# Replacements at a Helical Interface on a Bacterial LysR-Family Transcriptional Regulator

The target is a LysR-family transcriptional regulator from bacteria. Its binding site poses a mixed chemical problem. Nonpolar side chains such as Ile160, Met282, Phe288 and Leu290 lie among charged ones: Arg158, Arg269 and Arg287 are basic, while Glu162 and Glu295 are acidic. Exposed backbone groups also offer hydrogen bonds. A binder must cover the greasy surface while answering the charged and polar groups around it.

Target sequence: MDVRRLQAFAKVYDLRSFSRAGEDLLLSQPTISAHILALEEELDTQLFDRLGRTVLPTQAGEVLYRYCTTIFSQLDHARADILALSKRVAGELAVGGSTIPAQYIIPKLVAGFLAAYPEVRIDLKGGDTREITAMIVAGDAHLGIVGAPAAQPELVSRPILEDSLVLVAPKDMGAVSLDGGDWRARLVRLPWVMRESGSGTRLALERALAQADIDIRDLRAVLQVHSSLAVLECVEAGLGVSVVSHMAARAYLDRGTVSLLAAPELDMRRSFYAVHHGRRYMFPALRFFLAACCEL

Starting binder sequence: MKSSSDEEFDKRFENFKYLLEIFGEDFDEDLVEELLSALERSRDLEELNQFYNAFKRFVKDPFILRRAFRRFLR

Structure prediction before any mutation:
């Protein structure tokens, strides 16, 4: 049975008029009549007596109407339940994180979020800033938390937390000072453990160096690594100096295997950013997670 | 240099603008713009915090929004 035909039938039943039912449903009277005739043909019975000027339901019409009210009620119930699902905070959320956010920010954020929204499953994806932003563009991650704003015009970047980068050195490097004097010359003579070009940490160092009229390419790079953990391990092993988030350096500084180099001439403050696609549909879990990011 | 109070206002204001944007389908755009303009002119951190905290309850309970934003959402 066709729902459109049942609706036409129920309206004729309620209004006792084919003409008025057509007006109410925005259909012509011939169209209403065709719907009723199609139902009568399907059920092999008449649903209305069409005697005189009045439209009277038959006994079959009374039976059908009783079931129509139940059918329409259940359709309304299904629509309400489907609408409730679209507002439910559930499903899979793919969250990208560069190394510092993935280790020191995202786990605490996710713990609070899943306590509030236990029907969400979170997939944490790692990479540097460039890799995470590429994942968002491709649709492989829904958002990312990274150390620099996205370069891609389709992405929105919002600062959510400030970070301080620190210059770290091996414990036994001796008394090297980057405070005053010919500090630029001393800086470029140090052996450097470098991050990859997609790193937010490297980008922050580049910007600080440029403000001091130093090209990062002038640094004596002795190796390249792809995480802040690898940087700290290489510095601890005596391979050179580098910059990392103070969050990542804390354990190494506390146990005394890595030391801070004071570099007051370099402004190495940066922000962590929540990054997402600006034009893609934002399902509820994504919107609420982004709201949680703003609480940091 | 900005004061600590000015920095806190700026951070909360930008976060509030952002959140109103990503939940934009739930708000009258003209009333939102009027509210944001008034808050930016006043720079009243306590007032901003009141609206921001009411909005945070909206993301958990939509009925709270109707009571807190009534003047600006009509």
């Amino acid at each position: 049975m066709d729902v459109r035909r049942l609706q036409a039938f129920a309206k004729v039943y309620d209004l006792r008029s084919f003409s008025r039912a057509g007006e109410d449903l925005l259909l012509s009277q011939p169209t209403i009549s065709a719907h009723i005739l199609a139902l009568e043909e399907e059920l092999d019975t008449q649903l209305f007596d069409r005697l005189g000027r009045t439209v009277l339901p038959t006994q079959a019409g009374e039976v059908l109407y009783r079931y129509c009210t139940t059918i329409f009620s259940q359709l309304d119930h299904a629509r309400a339940d489907i609408l409730a699902l679209s507002k439910r905070v559930a499903g899979e959320l793919a969250v990208g994180g560069s190394t510092i956010p993935a280790q020191y920010i995202i786990p605490k954020l996710v713990a609070g979020f899943l306590a509030a929204y236990p029907e969400v499953r979170i997939d944490l994806k790692g990479g540097d800033t460039r890799e995470i932003t590429a994942m968002i563009v491709a649709g492989d991650a829904h958002l990312g938390i990274v150390g620099a704003p996205a370069a891609q015009p389709e992405l929105v970047s919002r600062p959510i937390l400030e970070d301080s980068l620190v210059l770290v050195a091996p414990k036994d490097m001796g008394a090297v000072s980057l405070d005053g004097g010919d500090w630029r010359a001393r800086l470029v003579r140090l052996p450097w453990v470098m991050r990859e070009s997609g790193s937010g940490t490297r980008l922050a160092l580049e910007r600080a160096l440029a403000q001091a009229d130093i090209d990062i390419r002038d640094l004596r790079a002795v190796l390249q690594v792809h995480s802040s953990l690898a940087v700290l391990e290489c510095v601890e092993a005596g391979l050179g100096v580098s910059v990392v988030s103070h969050m990542a350096a804390r354990a190494y500084l506390d146990r005394g295997t890595v030391s801070l180099l004071a570099a007051p001439e370099l402004d190495m403050r940066r922000s962590f950013y929540a990054v997402h696609h600006g034009r893609r549909y934002m399902f509820p879990a994504l919107r609420f997670f982004l709201a949680a990011c703003c609480e940091l | 240099m900005k004061s600590s109070s000015d920095e806190e206002f700026d951070k909360r204001f930008e976060n509030f603008k952002y959140l109103l944007e990503i939940f934009g389908e739930d708000f009258d755009e003209d009333l939102v713009e009027e509210l944001l303009s008034a808050l930016e002119r006043s720079r009243d951190l306590e007032e901003l915090n009141q609206f921001y905290n009411a909005f945070k309850r909206f993301v958990k309970d939509p009925f709270i929004l109707r009571r807190a934003f009534r003047r600006f959402l009509r």

The starting binder, a small helical protein, used helices 1 and 3. On helix 1, Tyr18, Leu19, Ile22 and Phe23 supplied most of the packing; on helix 3, Lys56 formed a salt bridge with target Glu295. The structures and the outcomes below were all computed, and no experiment has tested them.

## E25D and N53R

Under E25D and N53R, the interface with the target was predicted to become neither stronger nor weaker, so the parent sequence was retained. Glu25, on helix 1, and Asn53, on helix 3, had no lasting contact with the target, and neither did Asp25 or Arg53. The binder's modelled position shifted, but with both side chains away from the target, little change would be expected.

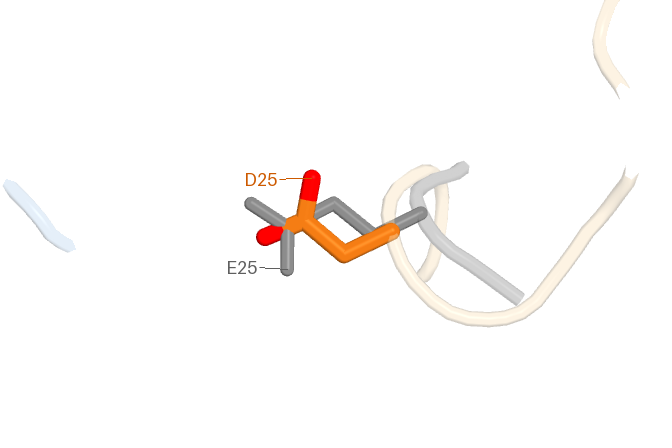
Close-up of E25D, with the old side chain in gray and the new one in orange; target residues would be blue, but none is near enough to be drawn. Only one of the repeated predictions is pictured each time, with dashes for its possible hydrogen bonds; the discussion ignores those that don't recur across predictions.

## K11Y, N15Y and K56H

K11Y, N15Y and K56H together were predicted to impair binding, and the parent sequence was kept. In the parent, binder Asn15 packed against target Cys294 and its side chain hydrogen-bonded to that residue's backbone. Lys56 paired with Glu295, while Lys11 was idle. The variant's placement was not modelled reliably, so its new contacts are unknown. One plausible factor is the loss of the full positive charge at position 56, facing Glu295, although the three replacements cannot be separated.

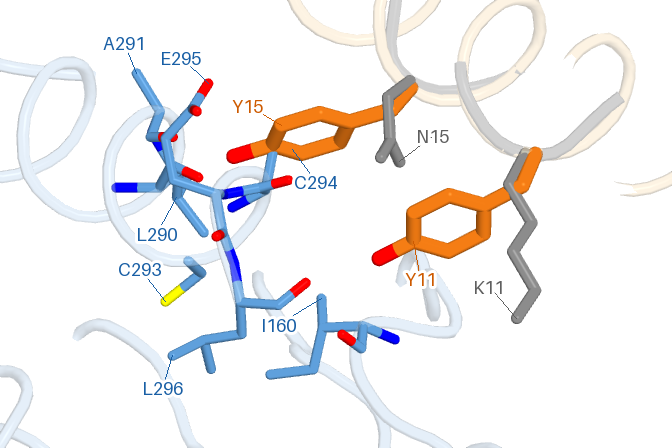
Close-up of N15Y and K11Y near target residues Ile160, Leu290, Ala291, Cys293, Cys294, Glu295 and Leu296.

## F23Y and K60Y

For F23Y with K60Y, the model expected binding to fall, and neither replacement was carried forward. Phe23, on helix 1, had packed on target Arg287 and Phe288; Lys60, on helix 3, came only marginally near Tyr117. No dependable placement emerged for the variant. The hydroxyl of Tyr23 may have suited the nonpolar surface of Phe288 poorly, but K60Y could also have contributed.

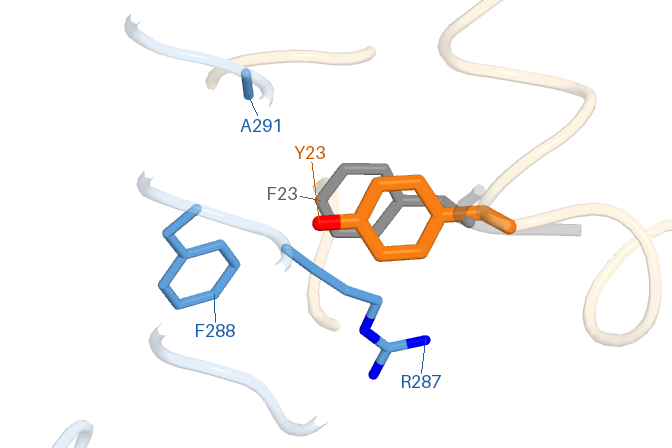
Close-up of F23Y near target residues Arg287, Phe288 and Ala291.

## L19I, F23L and V59H

By the model's reckoning, the variant with L19I, F23L and V59H was a weaker binder than the parent sequence, which remained in place. Leu19 had packed on target Ala291 and Cys294, Phe23 on Arg287 and Phe288, and Val59, on helix 3, on Phe288. The replacement contacts could not be resolved. Losing the aromatic ring at position 23 and placing a polar histidine beside Phe288 may both have cost nonpolar packing.

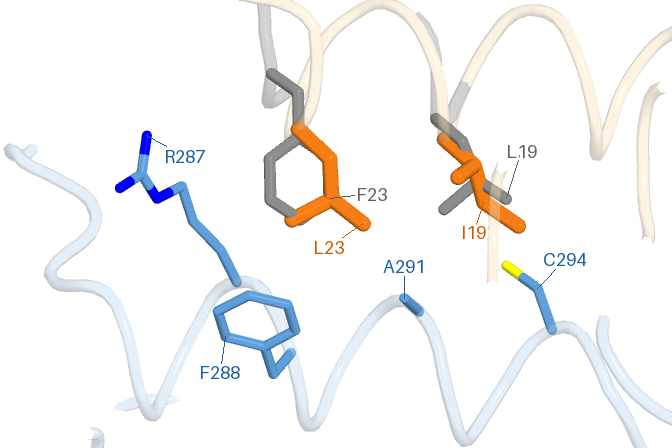
Close-up of F23L and L19I near target residues Arg287, Phe288, Ala291 and Cys294.

## K11R, E14S and E47L

Carrying K11R, E14S and E47L, the binder was predicted to form an interaction that matched that of the parent sequence, and the parent was not replaced. On helix 1, the backbone of residue 14 kept its hydrogen bond to target Arg158, and the Ser14 side chain added another. Arg11 and Leu47 made no lasting contact, like the residues they replaced. The extra bond may have been offset by the loss of glutamate's negative charge near Arg158.

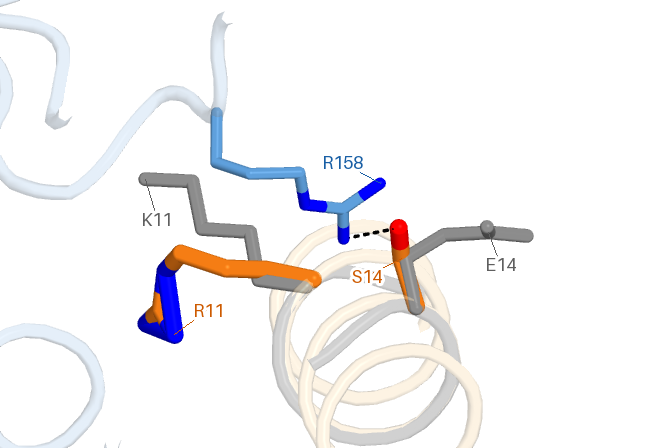
Close-up of E14S and K11R near target residue Arg158.

## S37E, Y52L and V59A

Under S37E, Y52L and V59A, the interface was predicted to become stronger, and all three replacements entered the parent sequence. Residue 37, on helix 2, touched nothing on the target before or after. On helix 3, Tyr52 gave up its hydrogen bond to Glu295, and Leu52 made no steady contact. Ala59 still packed on Phe288 and now also on Tyr117. As the binder shifted, Asp26 formed a salt bridge with Arg287 and Phe58 packed on Phe288. The smaller alanine may have allowed a closer fit, though the variant does not isolate its effect.

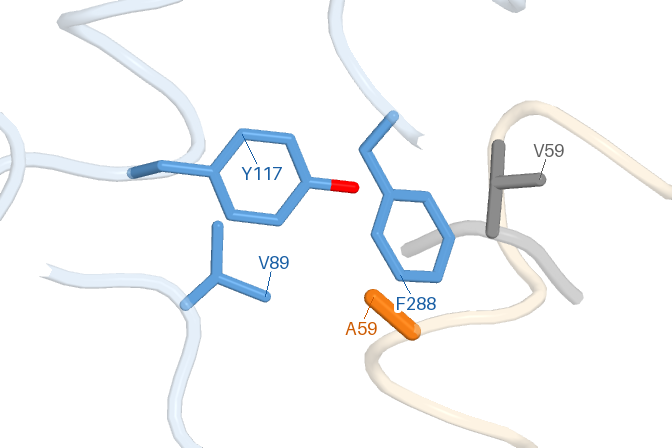
Close-up of V59A near target residues Val89, Tyr117 and Phe288.

## E7R and K11R

E7R and K11R together were predicted to strengthen binding by a large margin, and both were carried forward. These helix 1 positions had previously lacked steady contacts. Arg7 formed a salt bridge with target Glu162, despite lying near the like-charged Arg269. Arg11 packed on Pro159 and Ile160, and its side chain hydrogen-bonded to the backbone of Ile160 and Leu296. With the shift in position, the side chain of Arg12 bonded to the backbone of Glu295 and Leu296, and that of Asn15 to the backbone of Pro159. Tyr18's packing on Cys294 and Asp26's salt bridge were lost. The new charge pairing and hydrogen bonds plausibly outweighed those losses.

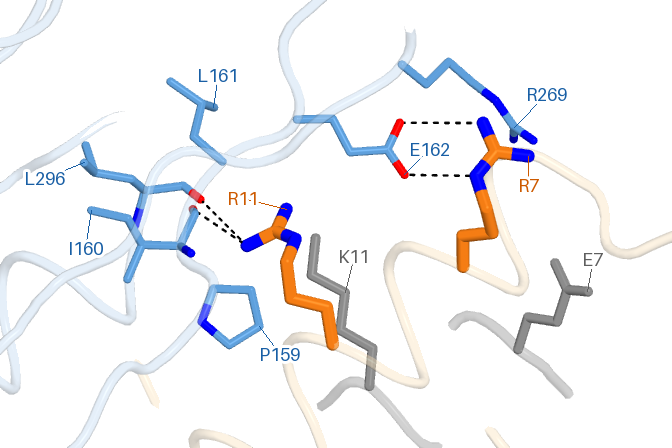
Close-up of K11R and E7R near target residues Pro159, Ile160, Leu161, Glu162, Arg269 and Leu296.

## R12F and K56R

For R12F with K56R, the model expected binding to fall sharply, so the parent sequence stood. Phe12, on helix 1, made no steady contact where Arg12 had hydrogen-bonded to the target backbone at Glu295 and Leu296. Arg56 kept the packing and salt bridge with Glu295 but lost the hydrogen bond from its own backbone to Tyr117. Phenylalanine's side chain cannot form such hydrogen bonds, a likely part of the decline.

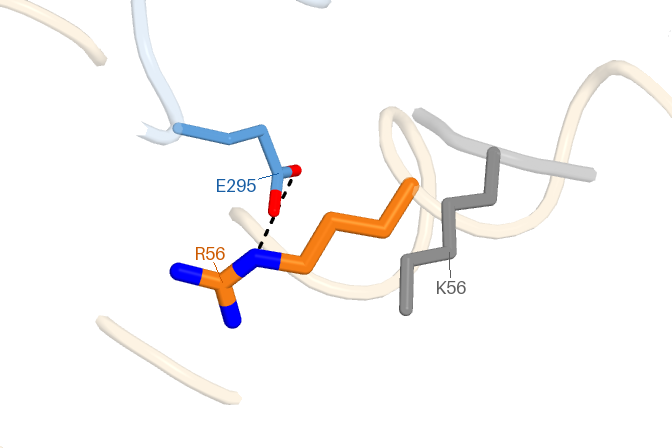
Close-up of K56R near target residue Glu295.

## R7Y, Y18M and F23T

By the model's reckoning, the variant with R7Y, Y18M and F23T was a far weaker binder than the parent sequence, which was retained. All three positions lie on helix 1. Arg7 had paired with Glu162; Tyr18 had packed on Val156, Arg158, His276 and Leu290 while hydrogen-bonding to His276; Phe23 had packed on Arg287 and Phe288. The variant's contacts remained uncertain. The replacements removed a positive charge and two aromatic side chains that had been in use, which may explain the fall.

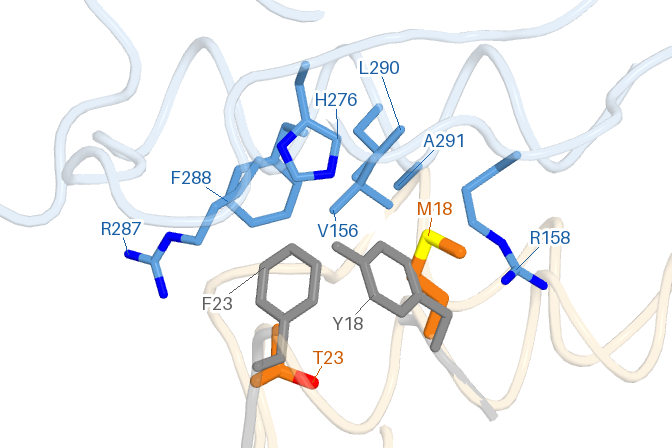
Close-up of Y18M and F23T near target residues Val156, Arg158, His276, Arg287, Phe288, Leu290 and Ala291.

## R12Y and F55L

Carrying R12Y and F55L, the binder was predicted to form a much weaker interaction than that of the parent sequence, and neither replacement was kept. Arg12 had held the target backbone at Glu295 and Leu296, while Phe55, on helix 3, had packed on Ala291. The model gave no trustworthy placement for their successors. Tyrosine lacks arginine's positive charge, a possible drawback beside Glu295, but a contribution from F55L cannot be excluded.

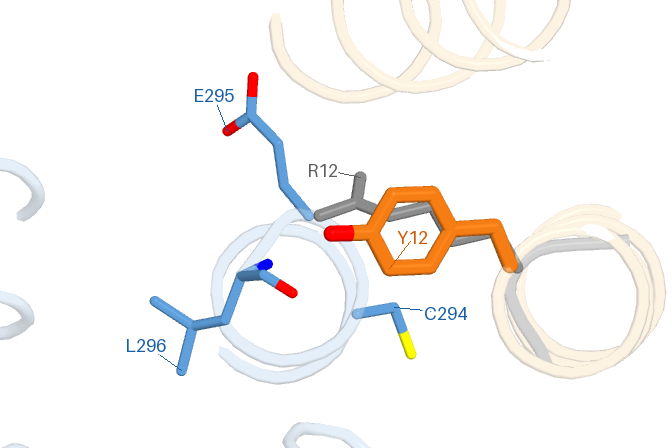
Close-up of R12Y near target residues Cys294, Glu295 and Leu296.

## R12K and K56N

Under R12K and K56N, the interface was predicted to become stronger, and both replacements joined the parent sequence. Lys12 preserved the side-chain hydrogen bonds to the backbone of Glu295 and Leu296. Asn56 exchanged the salt bridge for a hydrogen bond to Glu295, added another to the backbone of Ala292, and packed on Ala292. Its own backbone still bonded to Tyr117. Nearby, Leu52 now packed on Glu295 and Asn53 hydrogen-bonded to it. Asparagine's compact polar side chain may have suited this mixed patch.

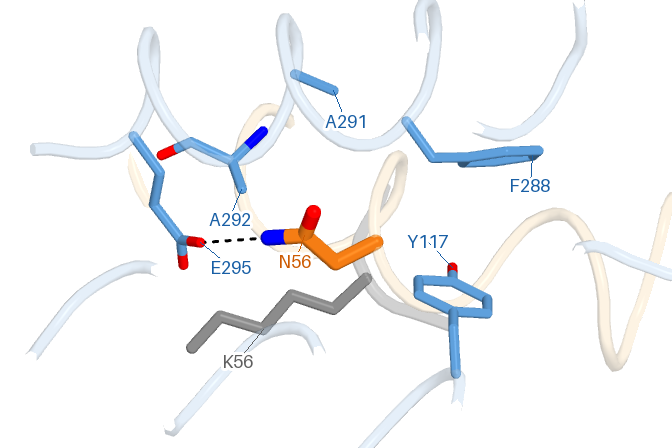
Close-up of K56N near target residues Tyr117, Phe288, Ala291, Ala292 and Glu295.

## E25D and A59K

E25D and A59K together were predicted to impair binding, and the parent sequence was unchanged. Position 25 again had no steady contact. On helix 3, Ala59 had packed on Tyr117 and Phe288, whereas Lys59 packed on target Lys87 instead. Bringing two positive charges together while giving up nonpolar packing is a likely reason for the decline.

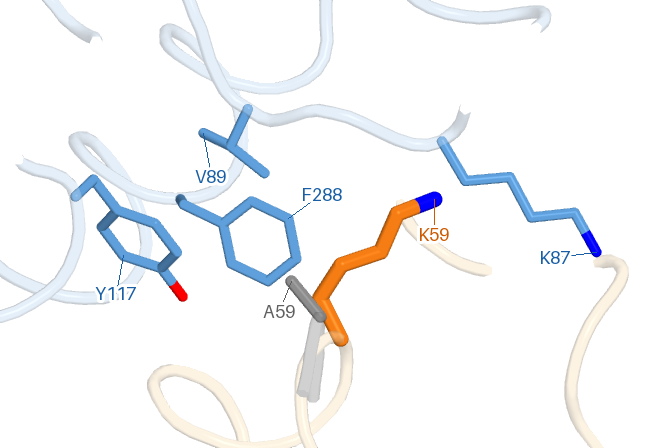
Close-up of A59K near target residues Lys87, Val89, Tyr117 and Phe288.

## Y18K and A59E

For Y18K with A59E, the model expected binding to fall by a large margin, and the parent sequence was kept. Tyr18 had packed on Val156, Arg158 and Leu290 and hydrogen-bonded to His276; Ala59 had packed on Tyr117 and Phe288. No reliable contacts could be assigned to the new residues. Lys18 would have put a positive charge near Arg158, and Glu59 a negative one against a largely nonpolar patch, both plausibly unfavorable.

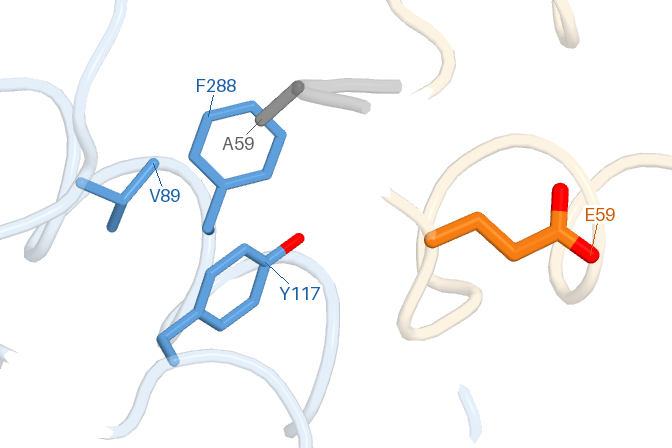
Close-up of A59E near target residues Val89, Tyr117 and Phe288.

## N15V and I22E

By the model's reckoning, the variant with N15V and I22E was a far weaker binder than the parent sequence, and it was set aside. Asn15 had hydrogen-bonded to Arg158 and to the backbone of Pro159 while packing on Cys294. Ile22, further along helix 1, had packed on Met282 and Arg287. The variant's placement was unclear. Valine cannot replace asparagine's side-chain hydrogen bonds, and glutamate is a poor match for Met282; either could have contributed.

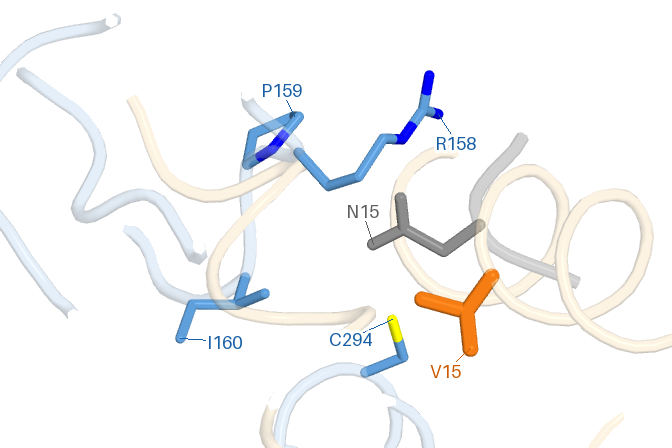
Close-up of N15V near target residues Arg158, Pro159, Ile160 and Cys294.

## N15M and N53K

Carrying N15M and N53K, the binder was predicted to form a far weaker interaction than that of the parent sequence, which remained unchanged. Met15 packed on Arg158, Leu290 and Cys294 but lost asparagine's hydrogen bonds. Lys53 still packed on Glu295, without the former hydrogen bond. Elsewhere, Lys12 lost its bond to the backbone of Glu295, and Glu14's backbone lost its bond to Arg158. Added packing by Arg11 on Leu161 probably did not compensate for the lost polar contacts.

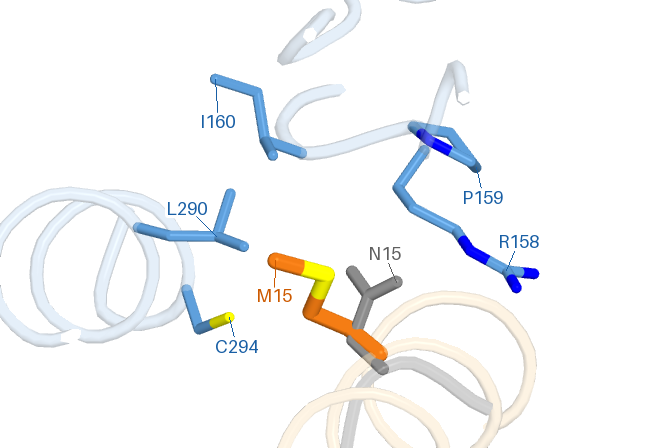
Close-up of N15M near target residues Arg158, Pro159, Ile160, Leu290 and Cys294.

## E14L, N15Q and Y18R

Under E14L, N15Q and Y18R, the interface was predicted to become much weaker, and none of the three was adopted. In the parent, the backbone of Glu14 bonded to Arg158, the Asn15 side chain bonded to Arg158 and to the backbone of Pro159, and Tyr18 packed on Val156, Arg158 and Leu290 and bonded to His276. The new contacts could not be determined. Arg18 would have brought a second positive charge near Arg158, a plausible but unisolated cause.

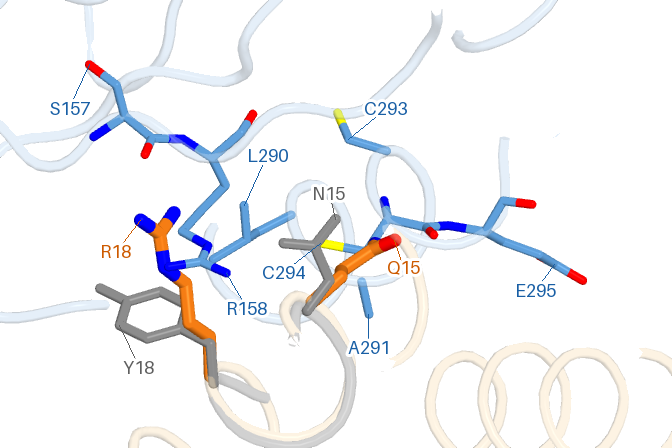
Close-up of Y18R and N15Q near target residues Ser157, Arg158, Leu290, Ala291, Cys293, Cys294 and Glu295.

## Final Design

The best design overall was the R12K and K56N variant, which also carried E7R, K11R, S37E, Y52L and V59A. It was predicted to bind far more strongly than the starting sequence.

Final binder sequence: MKSSSDREFDRKFENFKYLLEIFGEDFDEDLVEELLEALERSRDLEELNQFLNAFNRFAKDPFILRRAFRRFLR

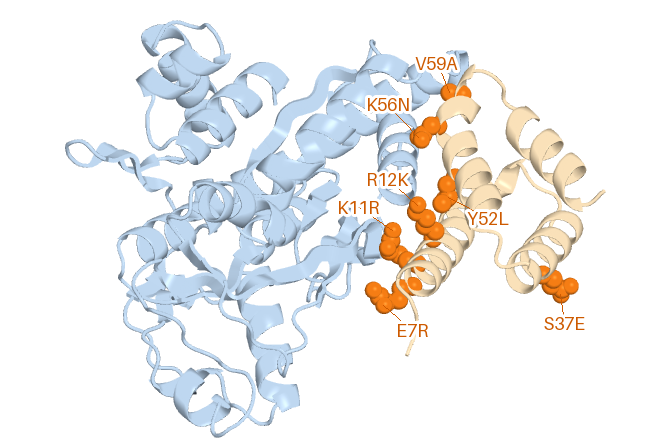
The whole final complex, with the target in pale blue, the binder in pale orange and the side chains that differ from the start as orange spheres.

## What This Target Wants from a Binder

The predictions favor a helix 1 that is basic at its beginning and largely nonpolar further along. Arginine at positions 7 and 11 suited Glu162 and the surface around Pro159 and Ile160. Arg11 was predicted to bring no gain when tried earlier without Arg7, so its value may depend on context. Position 12 favored a basic side chain that reaches the target backbone; both aromatic replacements there coincided with large predicted losses, though each had a companion.

Asparagine remained the preferred residue at position 15. Larger side chains and the similarly sized but nonpolar valine all appeared in variants predicted to be weaker, which suggests that both compactness and polarity matter. Tyrosine at position 18 combined packing with a hydrogen bond to His276, and the basic or nonaromatic alternatives accompanied predicted losses. Leu19, Ile22 and Phe23 supplied nonpolar contact, and every variant that altered them was predicted to be weaker.

On helix 3, the predictions favor asparagine at position 56, near Glu295 and Ala292, and small, nonpolar alanine at position 59, against Tyr117 and Phe288. Charged residues at position 59 are best avoided, as are added positive charges near Arg158 and the loss of polar side chains that hold the target backbone. Because most replacements were tested in combination, these preferences are inferences about single positions, not isolated effects.